Client: The target is bacterial SsrA-binding protein.

Target sequence: MTRETTARNRKAWHDYEVLESLEVGIVLAGSEIKSIRDGRVYLTGSYAQFDDEGELWAIQMHVGEYPQARDNHDPHRPRKLLAHRRELLRLRRRVEEKGLTLIPLDVHFSRGRAKILLGLCRGKRQHDRREDMAKRDDERRMQAVMKSRRN

Starting binder: ESPVEKFRRLMREALREFREEQRRGFEDFLRNLLASGLSPEKFRKFVRIHRGWQRKQAKFFREEQRGFRERFLRELA

In silico complex, binder last:
Amino acid sequence: MTRETTARNRKAWHDYEVLESLEVGIVLAGSEIKSIRDGRVYLTGSYAQFDDEGELWAIQMHVGEYPQARDNHDPHRPRKLLAHRRELLRLRRRVEEKGLTLIPLDVHFSRGRAKILLGLCRGKRQHDRREDMAKRDDERRMQAVMKSRRN
Amino acid sequence: ESPVEKFRRLMREALREFREEQRRGFEDFLRNLLASGLSPEKFRKFVRIHRGWQRKQAKFFREEQRGFRERFLRELA
């Protein structure tokens, strides 16, 4: 059975190197699951981070309001992410490593439940984000500075 | 403008842009978080989390700038 993806974080794949991924659950308000099914989800700019108690949260994930719901959710509320304790402990240790962060990569449904594909990512440096072309771009910037030396 | 002066100007401009992005991002974060109607305790918790995130991004930015400076100085020699 193919999983049904309702939102992708396309910008994240350009901004980050994805080192590994993990499917996690997400705690939703009643109206949110319908909004997600309708594709009213925006992941750009979101991240995941642990609190002091060791729980994992999706921050700045946008789930749009559902038009027919009387009691709607707040679109930007922080949302708790669910995974096995072993995986949470492993991820917590990994995000303490230099330059690593957790990024929601997609929202999909698996067996009727909303899931997040969570990426363990390294931020691409400004010149590294365009790996092959950025190498030339970075070199051109350096060469432009060095050409000023010809005075 | 000498190569050193140009390098310093570019580094200063990058820093200014980074700081502005963090300032605007925090303002947007606060606006969205206030709309959530959280208890004062939960509000403070998520502000701490976001500030920690910003410090991590700032550390990454500084490391990137250091690497660029080291490369520039090597090329200058």

All structures and binding outcomes discussed here are computed, not measured.

The first step is F29L. Binder F29 rests against target I59 and Q60. Does that make a better or a worse binder?

Consultant: A worse one, by prediction. The pose shifts, and L29 keeps target Q60 but loses I59, perhaps because leucine covers less surface than the ring.

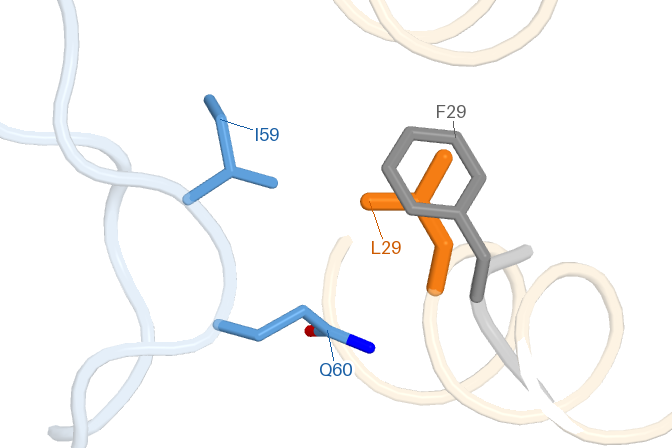
F29L beside target I59 and Q60, with the old side chain gray, the new one orange and target residues blue. In every panel, a dashed line is a polar contact in that particular model; only those that persist from model to model count as bonds in the text.

Client: In K6R+F29Y+I49M, binder K6 has no steady contact, F29 meets target I59 and Q60, and binder I49 meets target Q49 and D51. How does the variant compare with the incumbent, our best design so far?

Consultant: It is predicted to bind far more weakly. No reliable pose emerges, so contacts cannot show which mutation is responsible.

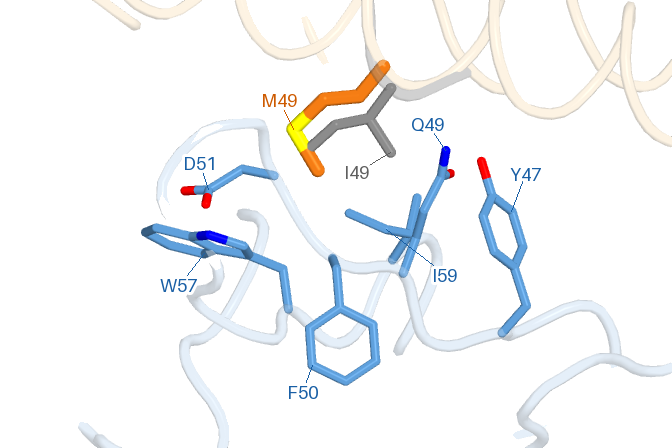
I49M among target Y47, Q49, D51 and W57.

Client: I49Y alone replaces that same neighbor of target Q49 and D51. Better, worse or a tie?

Consultant: Far worse in the prediction, with no dependable placement. Tyrosine may be too bulky to fit against this target strand.

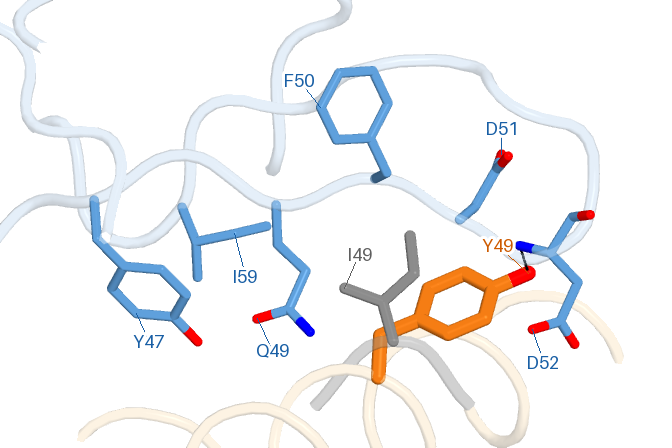
I49Y near target Y47, Q49 and D51.

Client: Binder F60 lies against target G123. Does F60Y help or hurt?

Consultant: Neither; predicted binding stays comparable, and the incumbent stands. In a shifted pose, Y60 meets target G99 instead, suggesting that the added hydroxyl can be accommodated.

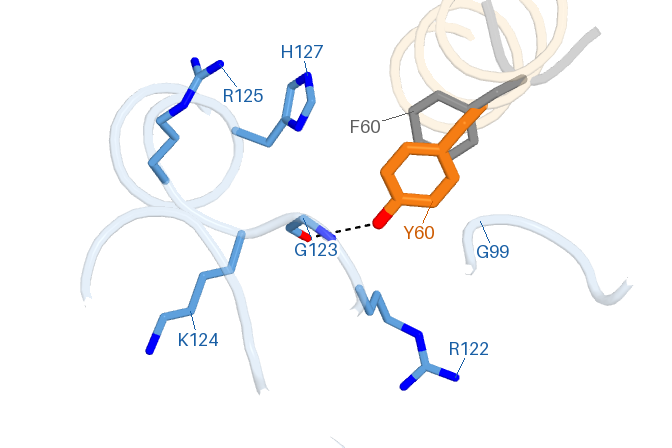
F60Y with target G99, R122 and G123.

Client: F29Q+W53Q replaces the rings touching target I59 and Q60, and target Y47, respectively. How does it bind by comparison?

Consultant: Far more weakly, as modelled, and without a trustworthy pose. Trading two aromatics for flexible amides plausibly removes needed packing, though their effects cannot be separated.

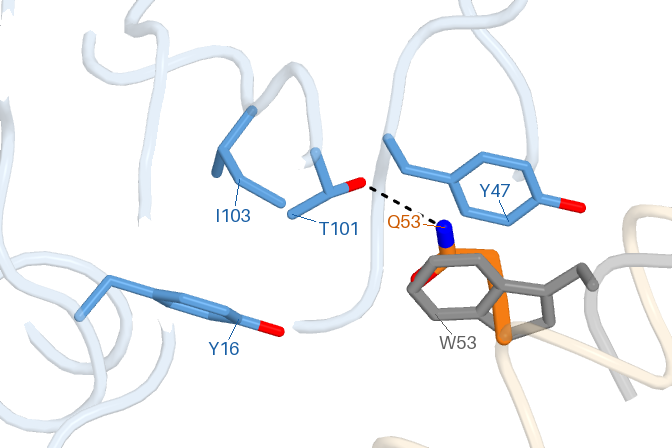
W53Q near target Y16, Y47 and T101.

Client: Binder P3 touches target V145, F46 sits against target W57, I59 and P78, and W53 meets target Y47. How would you tag P3A+F46R+W53F?

Consultant: Predicted far worse, with no convincing complex. I suspect the charged arginine in a hydrophobic patch, but this step does not isolate it.

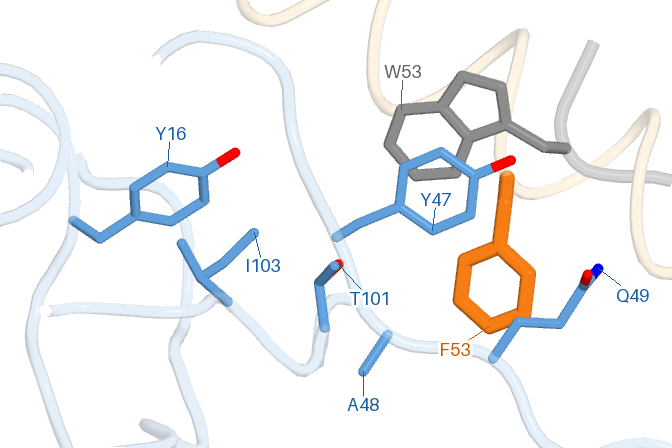
W53F near target Y16, Y47 and Q49.

Client: I49V+W53V+F68S alters the contacts with target Q49 and D51, Y47, and D138, respectively. Is that a better or a worse binder?

Consultant: A much worse one, computationally, and its position is uncertain. All three side chains shrink, which may leave too little surface against the target.

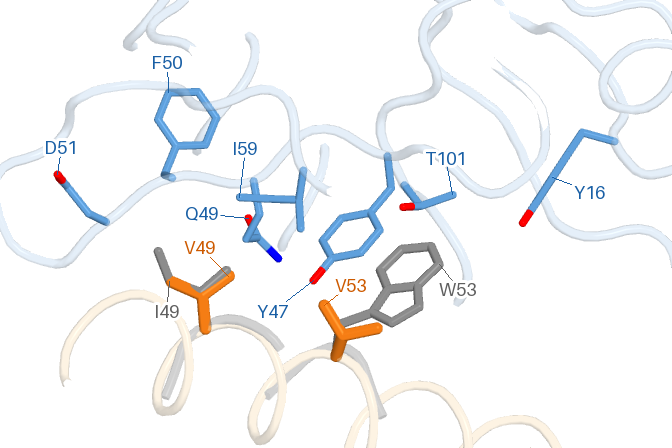
I49V+W53V laid onto the earlier design's pose, near target Y47, Q49 and D51.

Client: Binder H50 contacts and hydrogen-bonds to target Y47, K56 bonds to the target backbone at V95 and L100, and R71 grazes target D138 and M142. How does H50W+K56R+R71Y compare?

Consultant: Expected binding is far weaker, with no reliable pose. Tryptophan might disrupt the histidine's hydrogen bond, but any of the three could contribute.

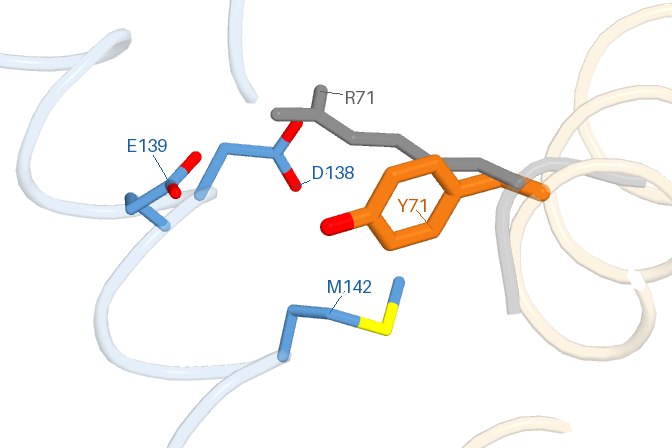
R71Y laid onto the earlier design's pose, beside target D138, E139 and M142.

Client: Binder S36 hydrogen-bonds to target D74, and K56 to the target backbone at V95 and L100. Is S36Q+K56Q better, worse or tied?

Consultant: Better, by prediction, so it becomes the incumbent. Q36 lies against target D74 and R77, while Q56 bonds to the backbone of target G99. The pose shifts, bringing binder Q57 and F60 to target Y16 and breaking the salt bridge from binder E63 to target K98. This reseating may explain the gain, which belongs to the pair.

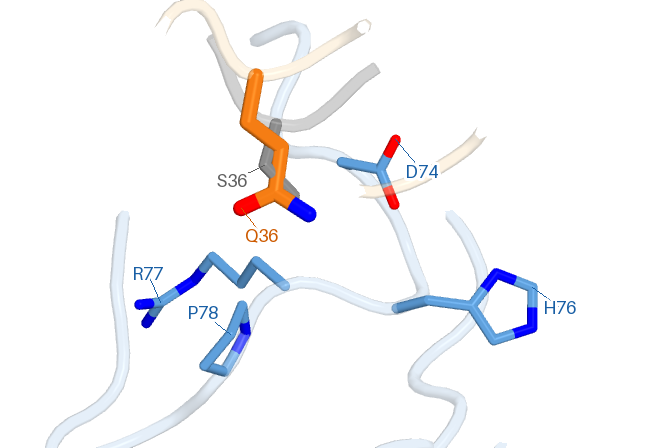
S36Q beside target D74, H76, R77 and P78.

Client: Binder N32 now hydrogen-bonds to target H76, and I49 touches target Y47, Q49 and D51. Does N32D+I49D improve or worsen the binder?

Consultant: It worsens predicted binding greatly, leaving no credible placement. Both new carboxylates would lie near acidic target residues, D74 and D51, so repulsion is plausible.

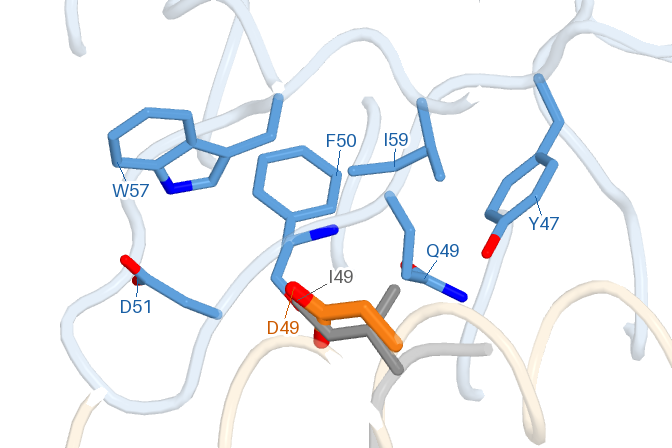
I49D laid onto the earlier design's pose, near target Y47, Q49 and D51.

Client: Binder W53 leans on target Y47. How does W53H bind relative to the incumbent?

Consultant: More tightly, as computed, and it is carried forward. H53 keeps the contact with target Y47, while a shift brings binder F60 against target G99. The smaller ring may preserve aromatic packing while letting the helix settle better.

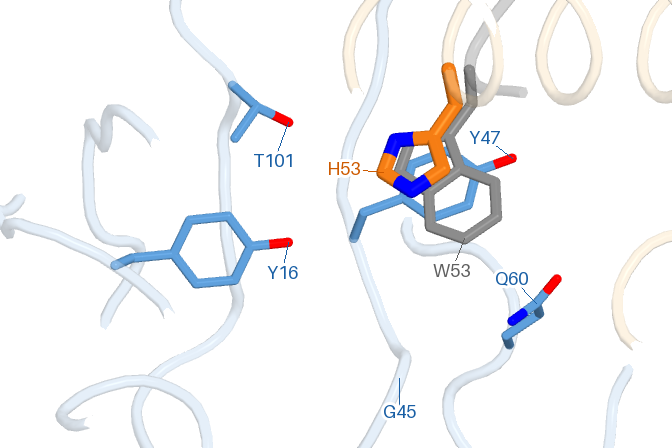
W53H near target Y16, Y47 and Q60.

Client: Binder H53 meets target Y47, and E64 meets target K124. Which tag fits H53V+E64W?

Consultant: Far worse, says the prediction, with the pose unresolved. Valine lacks a ring and suits helices poorly, while tryptophan removes an acid beside a basic target stretch. Either could matter.

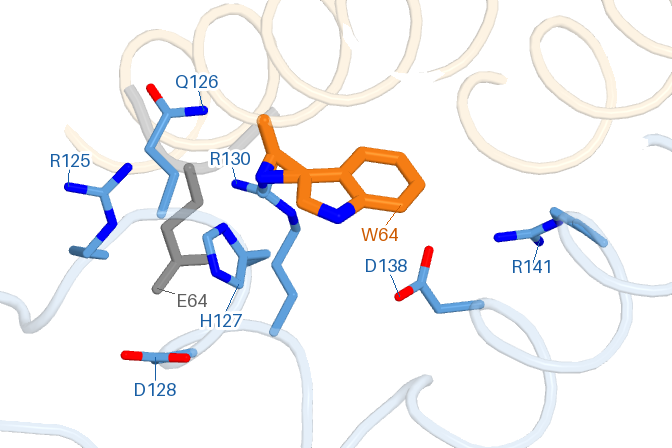
E64W near target R125, Q126, H127 and R130.

Client: Binder P3 touches target R141 and V145, I49 meets target Y47, Q49 and D51, and E75 brushes target M142. Does P3V+I49L+E75L give a better or a worse binder?

Consultant: Neither; it is predicted to be comparable and is not kept. L49 trades target Y47 for W57, while V3 and L75 make no steady contacts. The original contacts at those two outer positions seem dispensable.

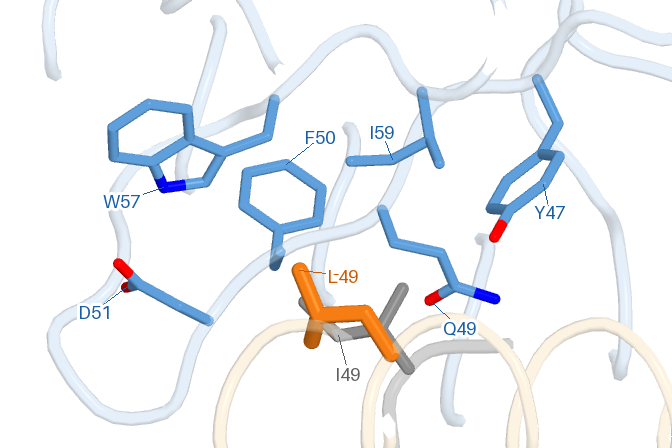
I49L among target Y47, Q49, D51 and W57.

Client: Binder L33 rests on target P78, while F61 has no steady partner. How does L33H+F61W compare?

Consultant: Its modelled binding is far weaker. H33 still touches target P78 and W61 finds no partner, but the pose shifts, losing hydrogen bonds from binder H50 to target Q60 and from binder Q57 to target Y16. Either mutation might disturb how the helices sit.

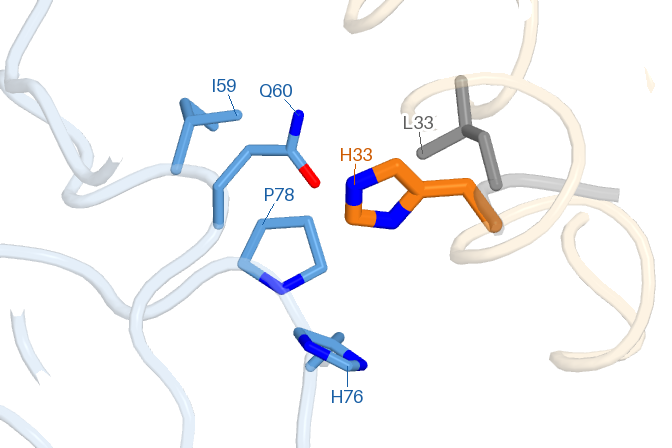
L33H near target I59, Q60, H76 and P78.

Client: Binder F29 contacts target I59 and Q60, A35 just reaches target D74, and I49 meets target Y47, Q49 and D51. Better, worse or a tie for F29L+A35R+I49L?

Consultant: Better in the prediction, and all three enter the incumbent. R35 forms a salt bridge with target D74, L29 keeps only target Q60, and binder L49 and K45 both reach target W57. The new charge pair and packing may outweigh F29L, which hurts on its own in the starting design, but no mutation can take sole credit.

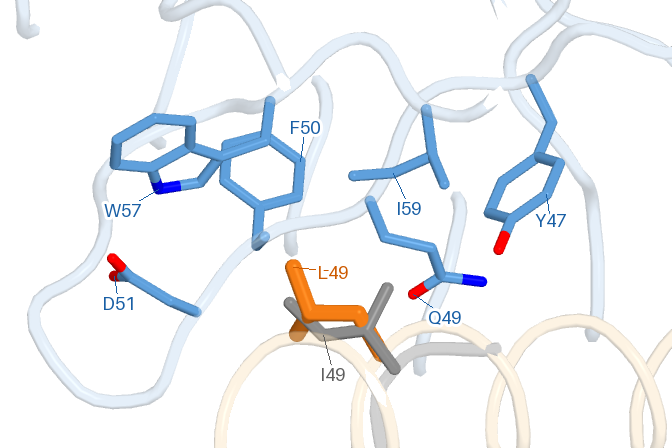
I49L beside target Q49, D51, W57 and I59.

Client: Binder Q36 lies against target D74 and R77. R71 skims target R130 and Q143, and E75 skims target Q143 and M146. Does Q36F+R71H+E75A help or hurt?

Consultant: It hurts predicted binding. F36 adds target P78, H71 meets target R130, and A75 has no steady contact. However, the shifted pose breaks the salt bridges from binder R35 to target D74 and from binder E64 to target R129, probably costing more than the packing returns.

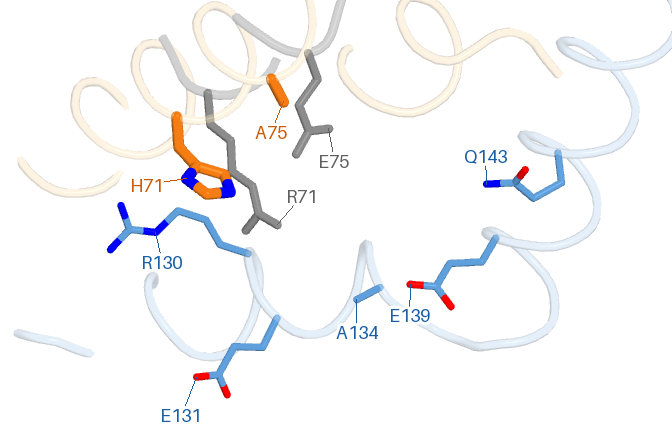
R71H+E75A near target R130, E139 and Q143.

Client: Binder F46 nestles against target W57, I59 and P78, while E64 touches target Q126 and pairs with target R129. How does F46M+E64Y bind by comparison?

Consultant: Far more weakly, by prediction. M46 keeps only target P78, and Y64 meets target R125 with no salt bridge. Binder K45 and L49 also lose target W57. Both the lost packing and the lost charge pair are plausible causes.

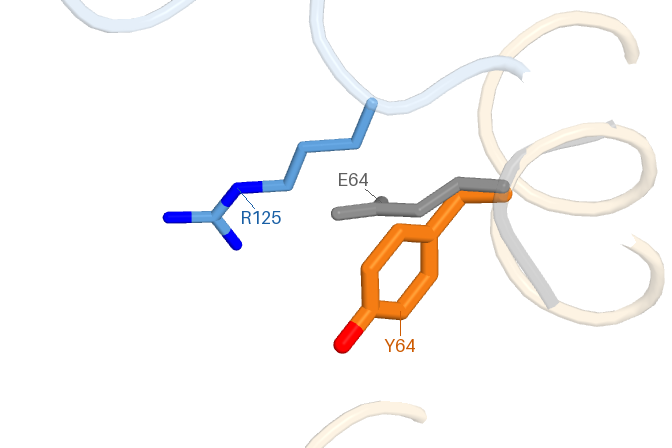
E64Y beside target R125, with the old binder laid onto the new pose.

Client: Binder E75 only grazes target Q143 and M146. What is the tag for E75L alone?

Consultant: A predicted tie, so the incumbent stays. L75 settles against target M142 and M146, and binder K6 and F72 gain contacts nearby. The contacts do not explain why this brings no benefit.

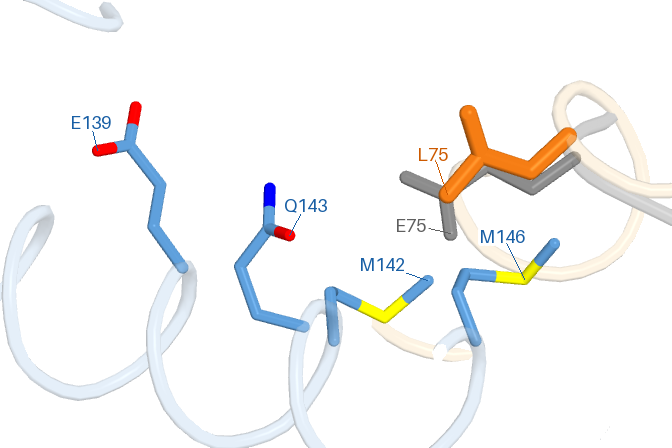
E75L near target M142, Q143 and M146.

Client: Binder F68 lies against target R130 and M133. Does F68V make a better or a worse binder?

Consultant: Neither; computed binding is comparable, and the mutation is not kept. V68 scarcely reaches target M133, and binder E64 loses its salt bridge to target R129. Binder M11 now meets target M133, which may compensate.

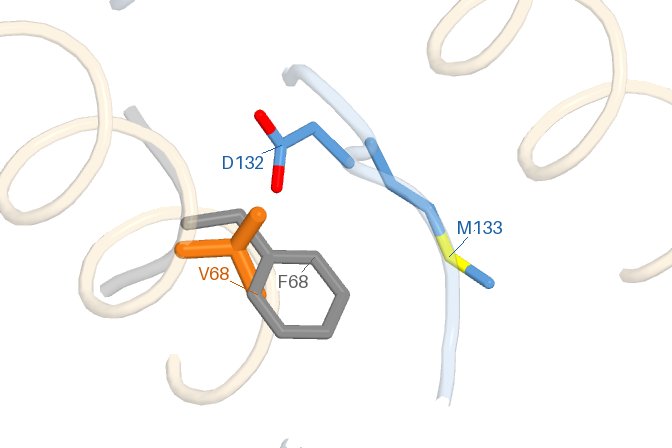
F68V beside target D132 and M133, with the old binder laid onto the new pose.

Client: Which design is best overall?

Consultant: The one carrying F29L+A35R+S36Q+I49L+W53H+K56Q. It is predicted to bind far better than the start, with a confidently modelled interface.

Final binder: ESPVEKFRRLMREALREFREEQRRGFEDLLRNLLRQGLSPEKFRKFVRLHRGHQRQQAKFFREEQRGFRERFLRELA

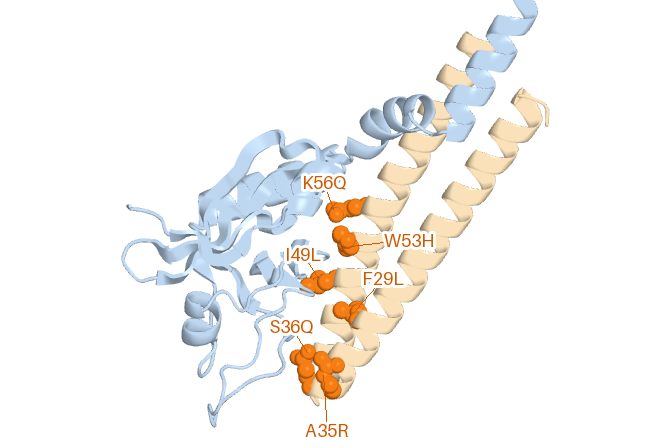
The whole final complex, with the target pale blue, the binder pale orange and side chains that differ from the start as orange spheres.

Client: What does this target want from a binder?

Consultant: The predictions favor a second binder helix fitted closely to the target's strands. That means phenylalanine at binder 46 against target W57, I59 and P78, and leucine or isoleucine at binder 49. Histidines at binder 50 and 53 meet target Y47, and W53H is the only gain traced to a single mutation. Binder Q57 and an aromatic at 60 engage target Y16.

On the first helix, the favored design places L33, R35 and Q36 along the target loop from D74 to P78, a seating reached with glutamine at binder 56. Complementary charges surround the core: binder R35, K45 and R48 pair with target D74, D51 and D52, and binder E64 with target R129. Binder positions 3, 68 and 75 look more forgiving.

The predictions most clearly disfavor tyrosine at binder 49. Less certainly, because these come in combinations, they also argue against an acid at 49, replacing F46 or L33, removing the ring at 53, and putting an aromatic at 64.